The target is an acyl carrier protein from Streptomyces: MDATNRDVVSKAIGQYISENFLDGSDVSELAPDTPLVEWGVLSSMNTSLLLAYIQSDLGVAVPPTHLTARNFADLDAITDLVHTLATEAA

The starting binder is a nanobody, numbered sequentially along its chain, as is the target: QVQLVETGGGLVQAGGSLRLSCATSGFTFRIYPAGWYRQAPGKERELVASILTPRYTKYADSVKGRFTISRDNAKNTISLEMNSLKPDDTAVYYCNIAYYRRGRTENWGQGTQVTVSS

Predicted structure:
Amino acid sequence: MDATNRDVVSKAIGQYISENFLDGSDVSELAPDTPLVEWGVLSSMNTSLLLAYIQSDLGVAVPPTHLTARNFADLDAITDLVHTLATEAA
Amino acid sequence: QVQLVETGGGLVQAGGSLRLSCATSGFTFRIYPAGWYRQAPGKERELVASILTPRYTKYADSVKGRFTISRDNAKNTISLEMNSLKPDDTAVYYCNIAYYRRGRTENWGQGTQVTVSS
């Protein structure tokens, strides 16, 4: 996947979260400001699974110093972080 | 702009049941937090129940075990099933989007009156 394209990153991560962490197999879109950490969607286990997906499918390794509640609060925050890291590596 | 229409309120005896419905429009995402709120005379509006998906729900302590929030994405509705109603549940009930506070304007509907007689 092209991790330097923000829309591609947002769609990939949003779809992954929806399919794997939310009981919405019939739902194709996650609102980008849904408070994922506040609702407990991104537990420590789910965050680890998400990081593995981001590395495997988007080719982006998120440094441990970036694993903050602010950076993972919602889809927009995660997308901005991943897209920024991808464009810096390019 | 989000549009919200509440229905299903009424007068009911203590111990009775009601089902509230909230029709939503102007919102394109299928996964979003939504909630039911209530306001009794002379009191602040309070959160009663909220839902992200059937797996992720929250309830005020005063309604746990009696109220059930649900959503139907095909009908764009959010429902509140209220059982074992008490006079203290008397209020105007409103639905709204729990996280949309990013803007300066909050859109509230007219609400639906629930009156529980003792």

All structures and binding changes here are computed predictions, not laboratory measurements.

In what direction, if any, do the binder replacements Y32W and L52F move predicted binding? Sharply downward, so the starting design remains the incumbent. In CDR1, Y32 only grazes target T34, while L52 in CDR2 rests against target T34 and W39. With both enlarged, no reliable complex emerges. Crowding is a plausible cause, but neither replacement can be singled out.

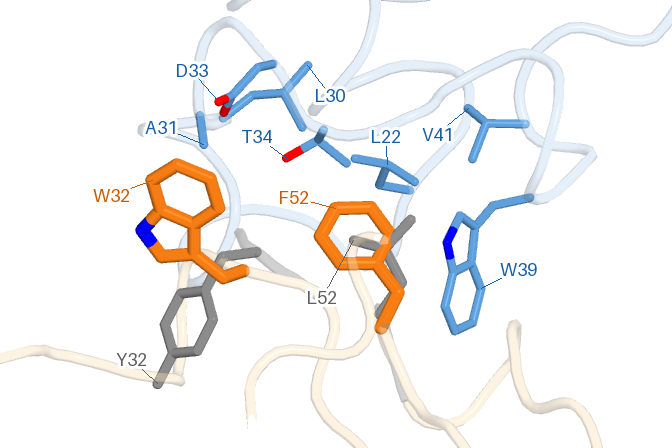
Binder Y32W and L52F near target T34 and W39, with old side chains in gray, new ones in orange and target residues in blue. Each close-up shows one of several predicted models, with close polar atoms joined by dashes; a bond that most other predictions lack is treated as absent in the text.

Does I51R, in CDR2, make the binder stickier? No, it is predicted to be less sticky, and the incumbent stays. Both isoleucine and arginine merely brush target W39, but binder I31 loses its packing against target L22. Position 51 may support the binding loops, a job poorly suited to a long, charged side chain.

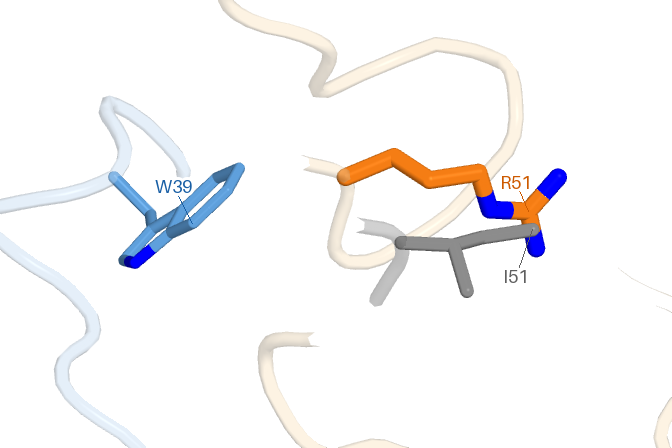
Binder I51R beside target W39.

True or false: the Y56Q design binds less tightly than the incumbent. True, far less tightly in the prediction, and it is dropped. Y56 in CDR2 hydrogen-bonds to the backbone of target F21 and lies against target L22, W39 and V41. With glutamine, no trustworthy pose is found. Glutamine can form hydrogen bonds too, so the likely deficit is the ring, whose broad face and reach suit this hydrophobic patch.

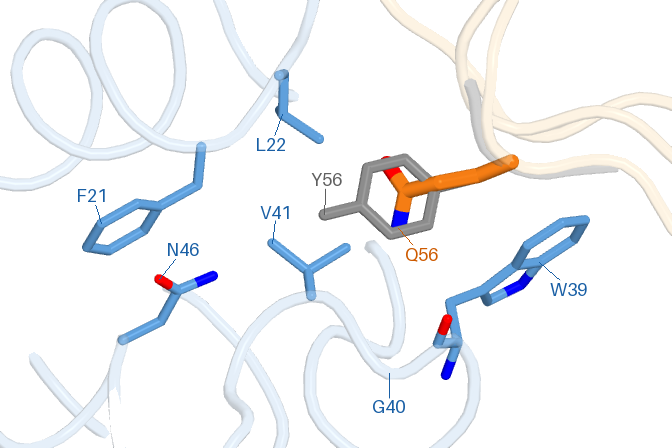
Binder Y56Q, superimposed on the earlier pose, with target F21, L22, W39 and V41.

Do R30H, S50D and K58Y together strengthen or weaken the complex? They weaken the modelled complex and are not kept. The binder shifts, and CDR1 position 30 goes from brushing target D26, S28 and E29 to brushing only S28. In CDR2, D50 meets target W39 as serine does, but Y58 lacks lysine's contact with that ring. The set also makes the binder more negative opposite an acidic surface, which may contribute.

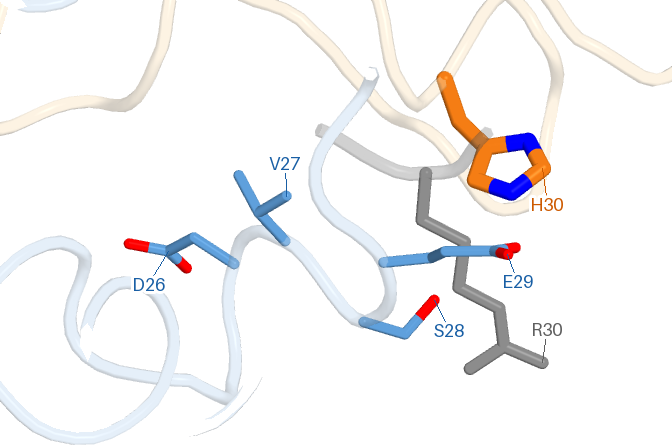
Binder R30H near target D26, S28 and E29.

Is the combination of F29D and L52K favourable for binding? No, it is predicted to be strongly unfavourable, and the incumbent stands. F29 in CDR1 lies along target E29 through P32, and L52 covers target T34 and W39. The new design has no dependable pose. Burying a lysine or bringing aspartate near target E29 could each be costly, and this pairing cannot separate them.

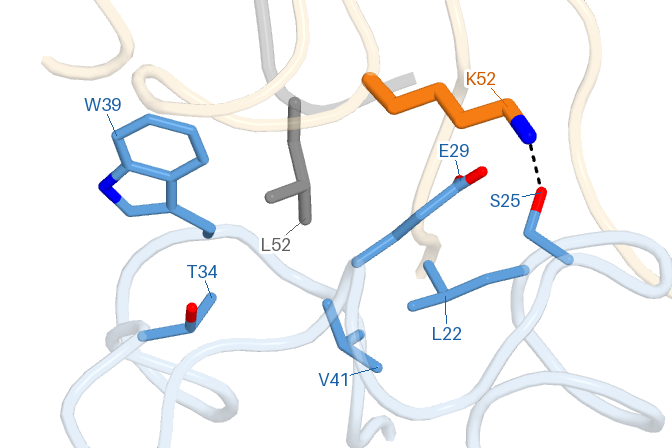
Binder L52K near target T34 and W39.

Is binding lost, preserved or gained with I51F? Predicted binding declines steeply, so isoleucine stays. I51 hardly meets target W39, yet phenylalanine leaves the complex without a credible arrangement. Direct contacts do not explain this. As with arginine, the larger side chain may disturb the shape of CDR2.

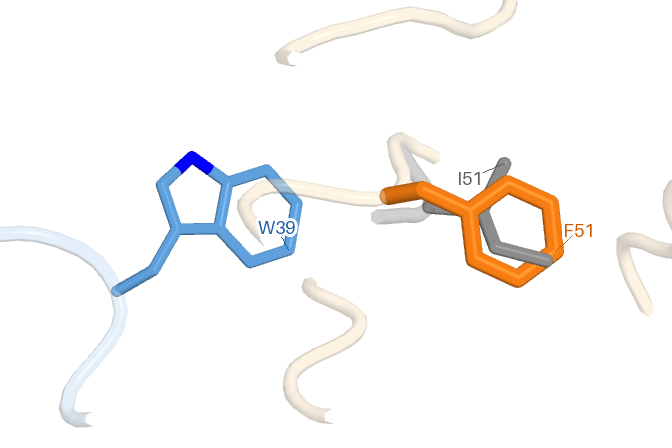
Binder I51F, superimposed on the earlier pose, beside target W39.

Which way, if any, do R55Y and Y99N move binding? Predicted binding stays put, and so does the incumbent. In CDR2, tyrosine gives up R55's salt bridge to target D23. In CDR3, Y99 lies against target D33, T34 and P35, whereas asparagine only grazes D33. Binder Y56 loses its hold on target F21 and L22, but binder R30 gains target E29, and binder Y32 gains packing on target A31 and a hydrogen bond to D33. Gains and losses may cancel.

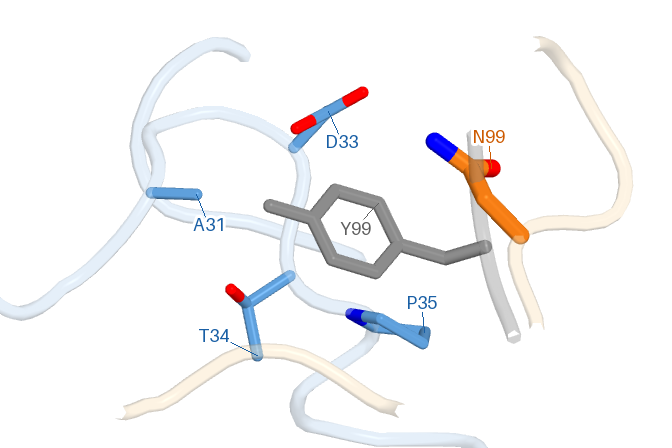
Binder Y99N near target D33, T34 and P35.

Does Y99S make the binder stickier? Yes, it is predicted to be stickier, and this design becomes the incumbent. Serine abandons tyrosine's contacts with target D33, T34 and P35 and makes no lasting ones itself. However, binder Y32 settles against target A31 and hydrogen-bonds to D33, just as in the design carrying N99. A smaller residue at 99 seems to let CDR1 sit better against this target loop.

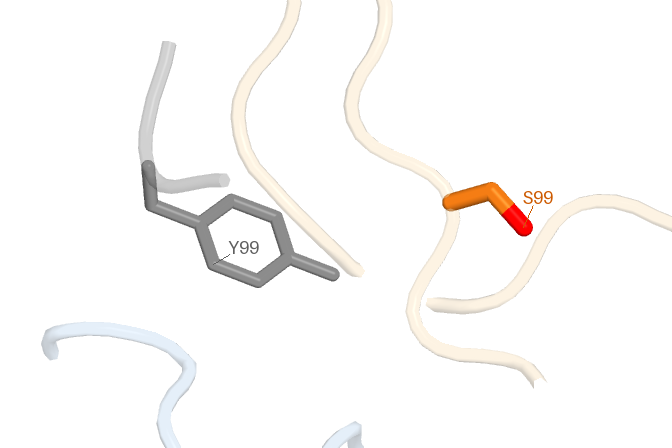
Binder Y99S, with the earlier binder superimposed and no target residue near enough to draw.

True or false: a design with I51Y and Y56V binds less tightly than the incumbent. True, by a wide predicted margin, and it is set aside. Valine removes the ring and hydroxyl that engage target F21, L22, W39, G40 and V41, while tyrosine adds bulk where I51 skims target W39. No convincing pose results. Both replacements resemble earlier single changes that did badly, so either could suffice.

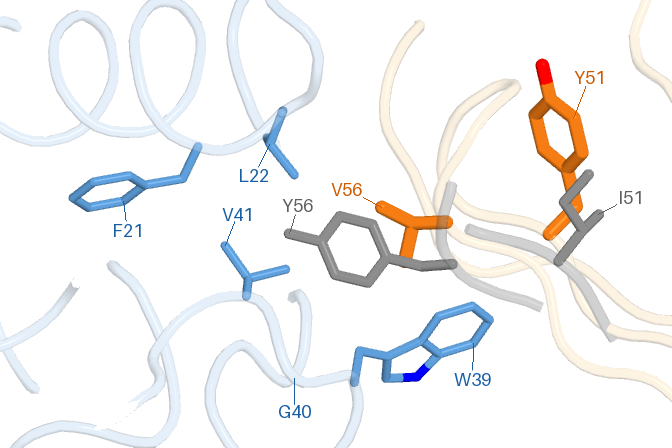
Binder I51Y and Y56V with target F21, L22, W39 and V41.

Does R104K strengthen or weaken the complex? It does neither in the model, and is not adopted. This CDR3 position has no persistent target contact with either side chain, and its positive charge is conserved. A backbone hydrogen bond appears between binder I31 and target E29, without an evident benefit.

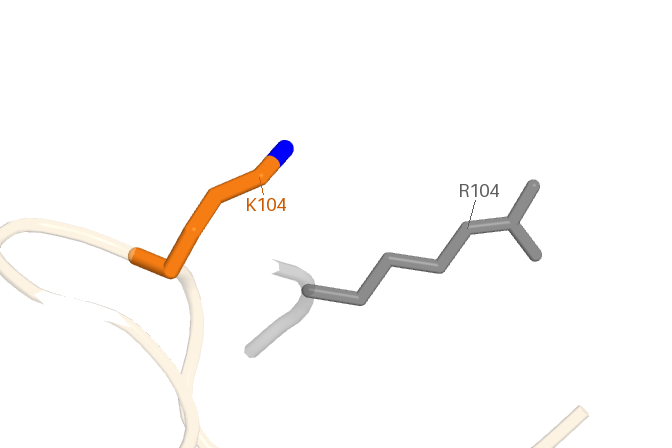
Binder R104K, with the earlier binder superimposed and no target residue within drawing range.

Are T53W and R55I, both in CDR2, a favourable pair? No, they are predicted to be unfavourable, and the incumbent holds. T53 lightly touches target L22, and the much larger tryptophan adds only glancing contacts with target S25 and E29. Isoleucine cannot reproduce R55's salt bridge to target D23. That loss may matter, although the design with R55Y and Y99N holds level without the bridge.

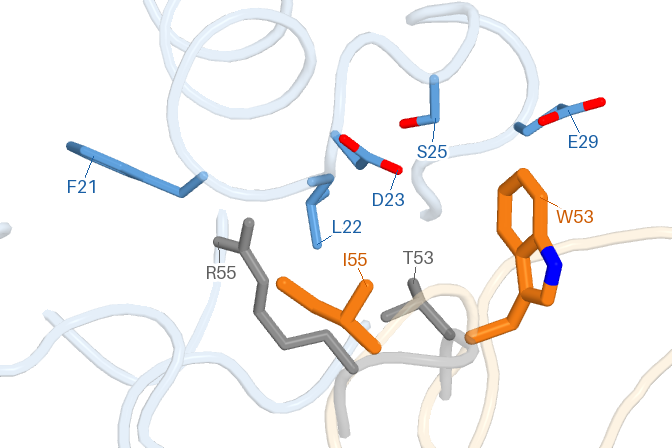
Binder T53W and R55I near target L22, D23, S25 and E29.

Is binding lost, preserved or gained with I51L and T57S? Much of the predicted binding is lost, and both are discarded. These CDR2 positions only skim target W39; leucine still does, while serine loses touch. The binder repositions, bringing its framework residues Y37 and L47 to target W39, as binder I31 loses target L30 and T34 and binder Y32 loses target A31. Both replacements remove branching next to the backbone, which may help hold CDR2 in shape.

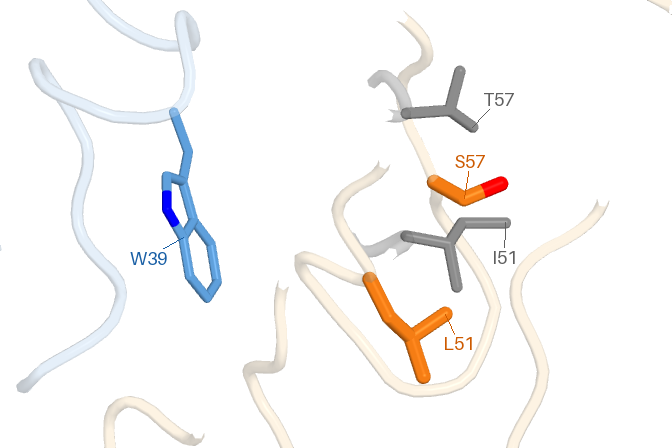
Binder I51L and T57S beside target W39.

In what direction, if any, does Y32F move binding? In no clear direction, by prediction, so tyrosine stays. Y32 lies against target A31 and D33 and hydrogen-bonds to the latter, whereas phenylalanine only grazes target T34. Meanwhile, binder I31 gains backbone hydrogen bonds to target E29 and A31, and binder N73 bonds to target D26. These may compensate, making the hydroxyl look dispensable.

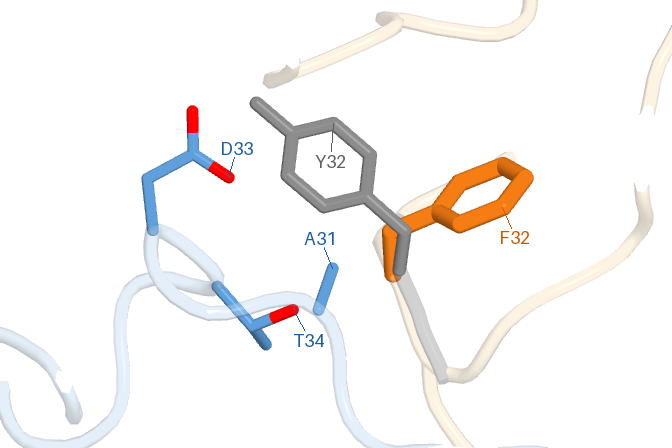
Binder Y32F near target A31, D33 and T34.

Does K58D make the binder stickier? No, the model makes it less sticky, and lysine is retained. In the incumbent, K58 forms a salt bridge with target E38 and rests against target W39. Aspartate does neither, and binder Y32 also loses its bond to target D33, though CDR1 gains backbone hydrogen bonds. Together with the design carrying K58Y, this suggests that the site suits a long chain with a positive tip.

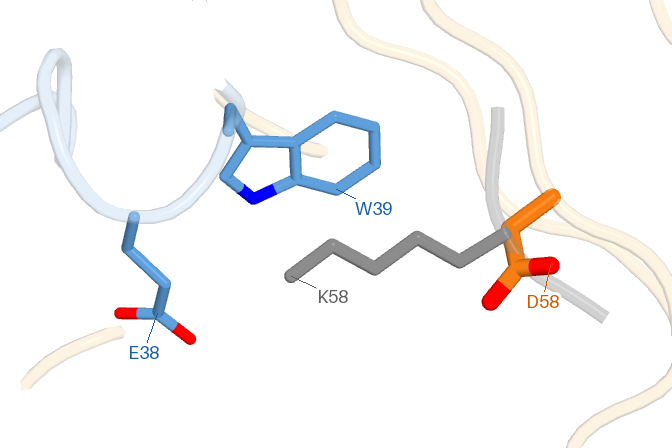
Binder K58D beside target E38 and W39.

True or false: a design with F29P, R102D and R104K binds less tightly than the incumbent. False; it is predicted to bind more tightly and takes over as incumbent. F29 by now has no stable target contact, and proline just brushes target V27 and E29. Neither CDR3 position engages the target before or after. Binder I31 gains packing on target S25 and backbone hydrogen bonds to E29 and A31, while binder Y32 loses its bond to target D33. Proline may steady CDR1, but those backbone bonds also appear in designs that do not improve, so the cause is uncertain. R104K alone is neutral, and the other two are not tested separately.

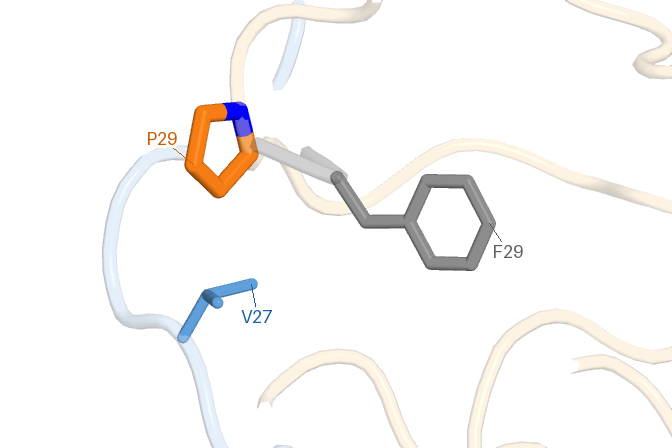
Binder F29P beside target V27.

Do I31L and P33V, both in CDR1, strengthen or weaken the complex? They greatly weaken the predicted complex and are rejected. I31 nestles among target L22, S25 and V27 through L30, with hydrogen bonds from its backbone to target E29, A31 and T34. Leucine keeps only the bond to E29. Valine meets target P35 and W39 as proline does. The losses point to isoleucine's shape, although removing proline's rigidity could also unsettle the loop.

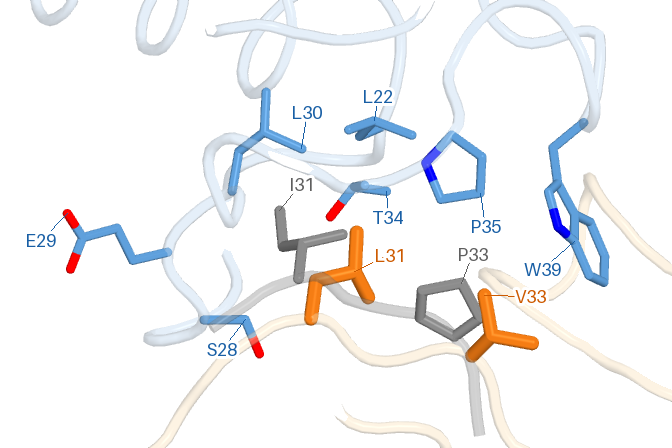
Binder I31L and P33V with target L22, E29, L30, P35 and W39.

Is the pairing of R30I and P54E favourable? Yes, it is predicted to be favourable, and it gives the new incumbent. R30 packs against target E29 and A31 and forms a salt bridge with E29, while isoleucine only skims them. In CDR2, glutamate loses proline's faint contact with target G24. Elsewhere, binder K104 now forms a salt bridge with target D33. With both replaced positions touching less, the benefit is probably indirect, and it cannot be assigned to either alone.

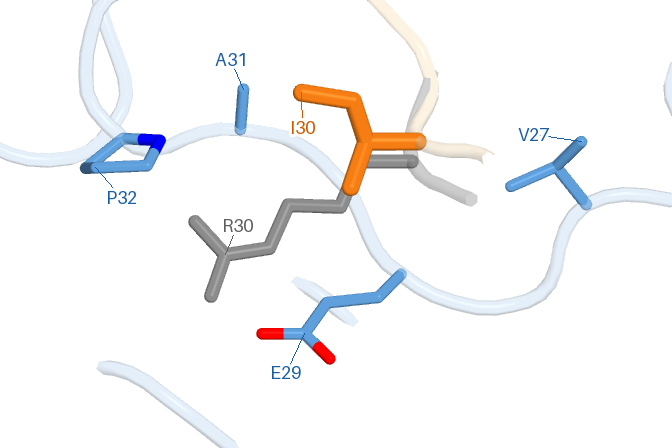
Binder R30I near target E29 and A31.

Is binding lost, preserved or gained with I30V, Y32M and T57S? Predicted binding falls sharply, and the incumbent remains. Locally, little seems amiss: valine packs against target A31, methionine keeps tyrosine's contacts with target A31, D33 and T34, and serine still brushes target W39. Yet binder I31 loses its backbone bond to target A31, binder T53 leaves target L22, and the bridge from binder K104 to target D33 breaks. Both designs containing T57S fare badly, which makes it suspect without isolating it.

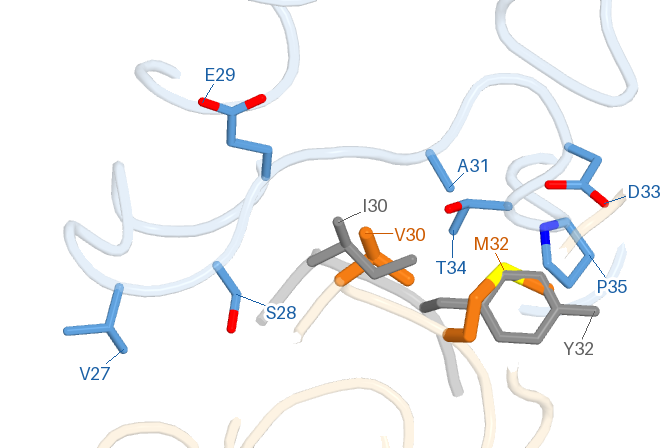
Binder I30V and Y32M near target E29, A31, D33 and T34.

The best design overall carries F29P, R30I, P54E, Y99S, R102D and R104K. It has a confidently modelled interface and is predicted to bind far better than the start: QVQLVETGGGLVQAGGSLRLSCATSGFTPIIYPAGWYRQAPGKERELVASILTERYTKYADSVKGRFTISRDNAKNTISLEMNSLKPDDTAVYYCNIASYRDGKTENWGQGTQVTVSS

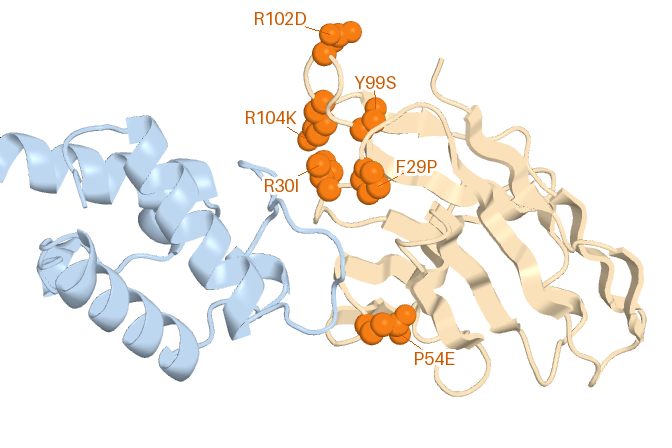
The final complex, with the target in pale blue, the binder in pale orange and side chains that differ from the start as orange spheres.

For this target, the predictions favour a hydrophobic core bordered by positive charges. In CDR2, binder Y56 offers a ring to target L22, W39 and V41 and a hydrogen bond to the F21 backbone, while binder S50 and L52 help cover target W39. In CDR1, binder I31 fits the target loop and pairs with its backbone at E29 and A31, binder P33 meets target P35 and W39, and position 32 accepts tyrosine or phenylalanine. Binder K58, R55 and K104 pair with target E38, D23 and D33 respectively, with the clearest evidence for K58. A small residue is favoured at binder position 99, and binder Y100 ends up against target A31, P32 and D33.

The predictions disfavour removing the ring at binder position 56, reversing the charge at 58, and replacing I51 despite its slight contact. On the weaker evidence of combined replacements, they also favour leaving binder I31, P33, L52 and T57 alone.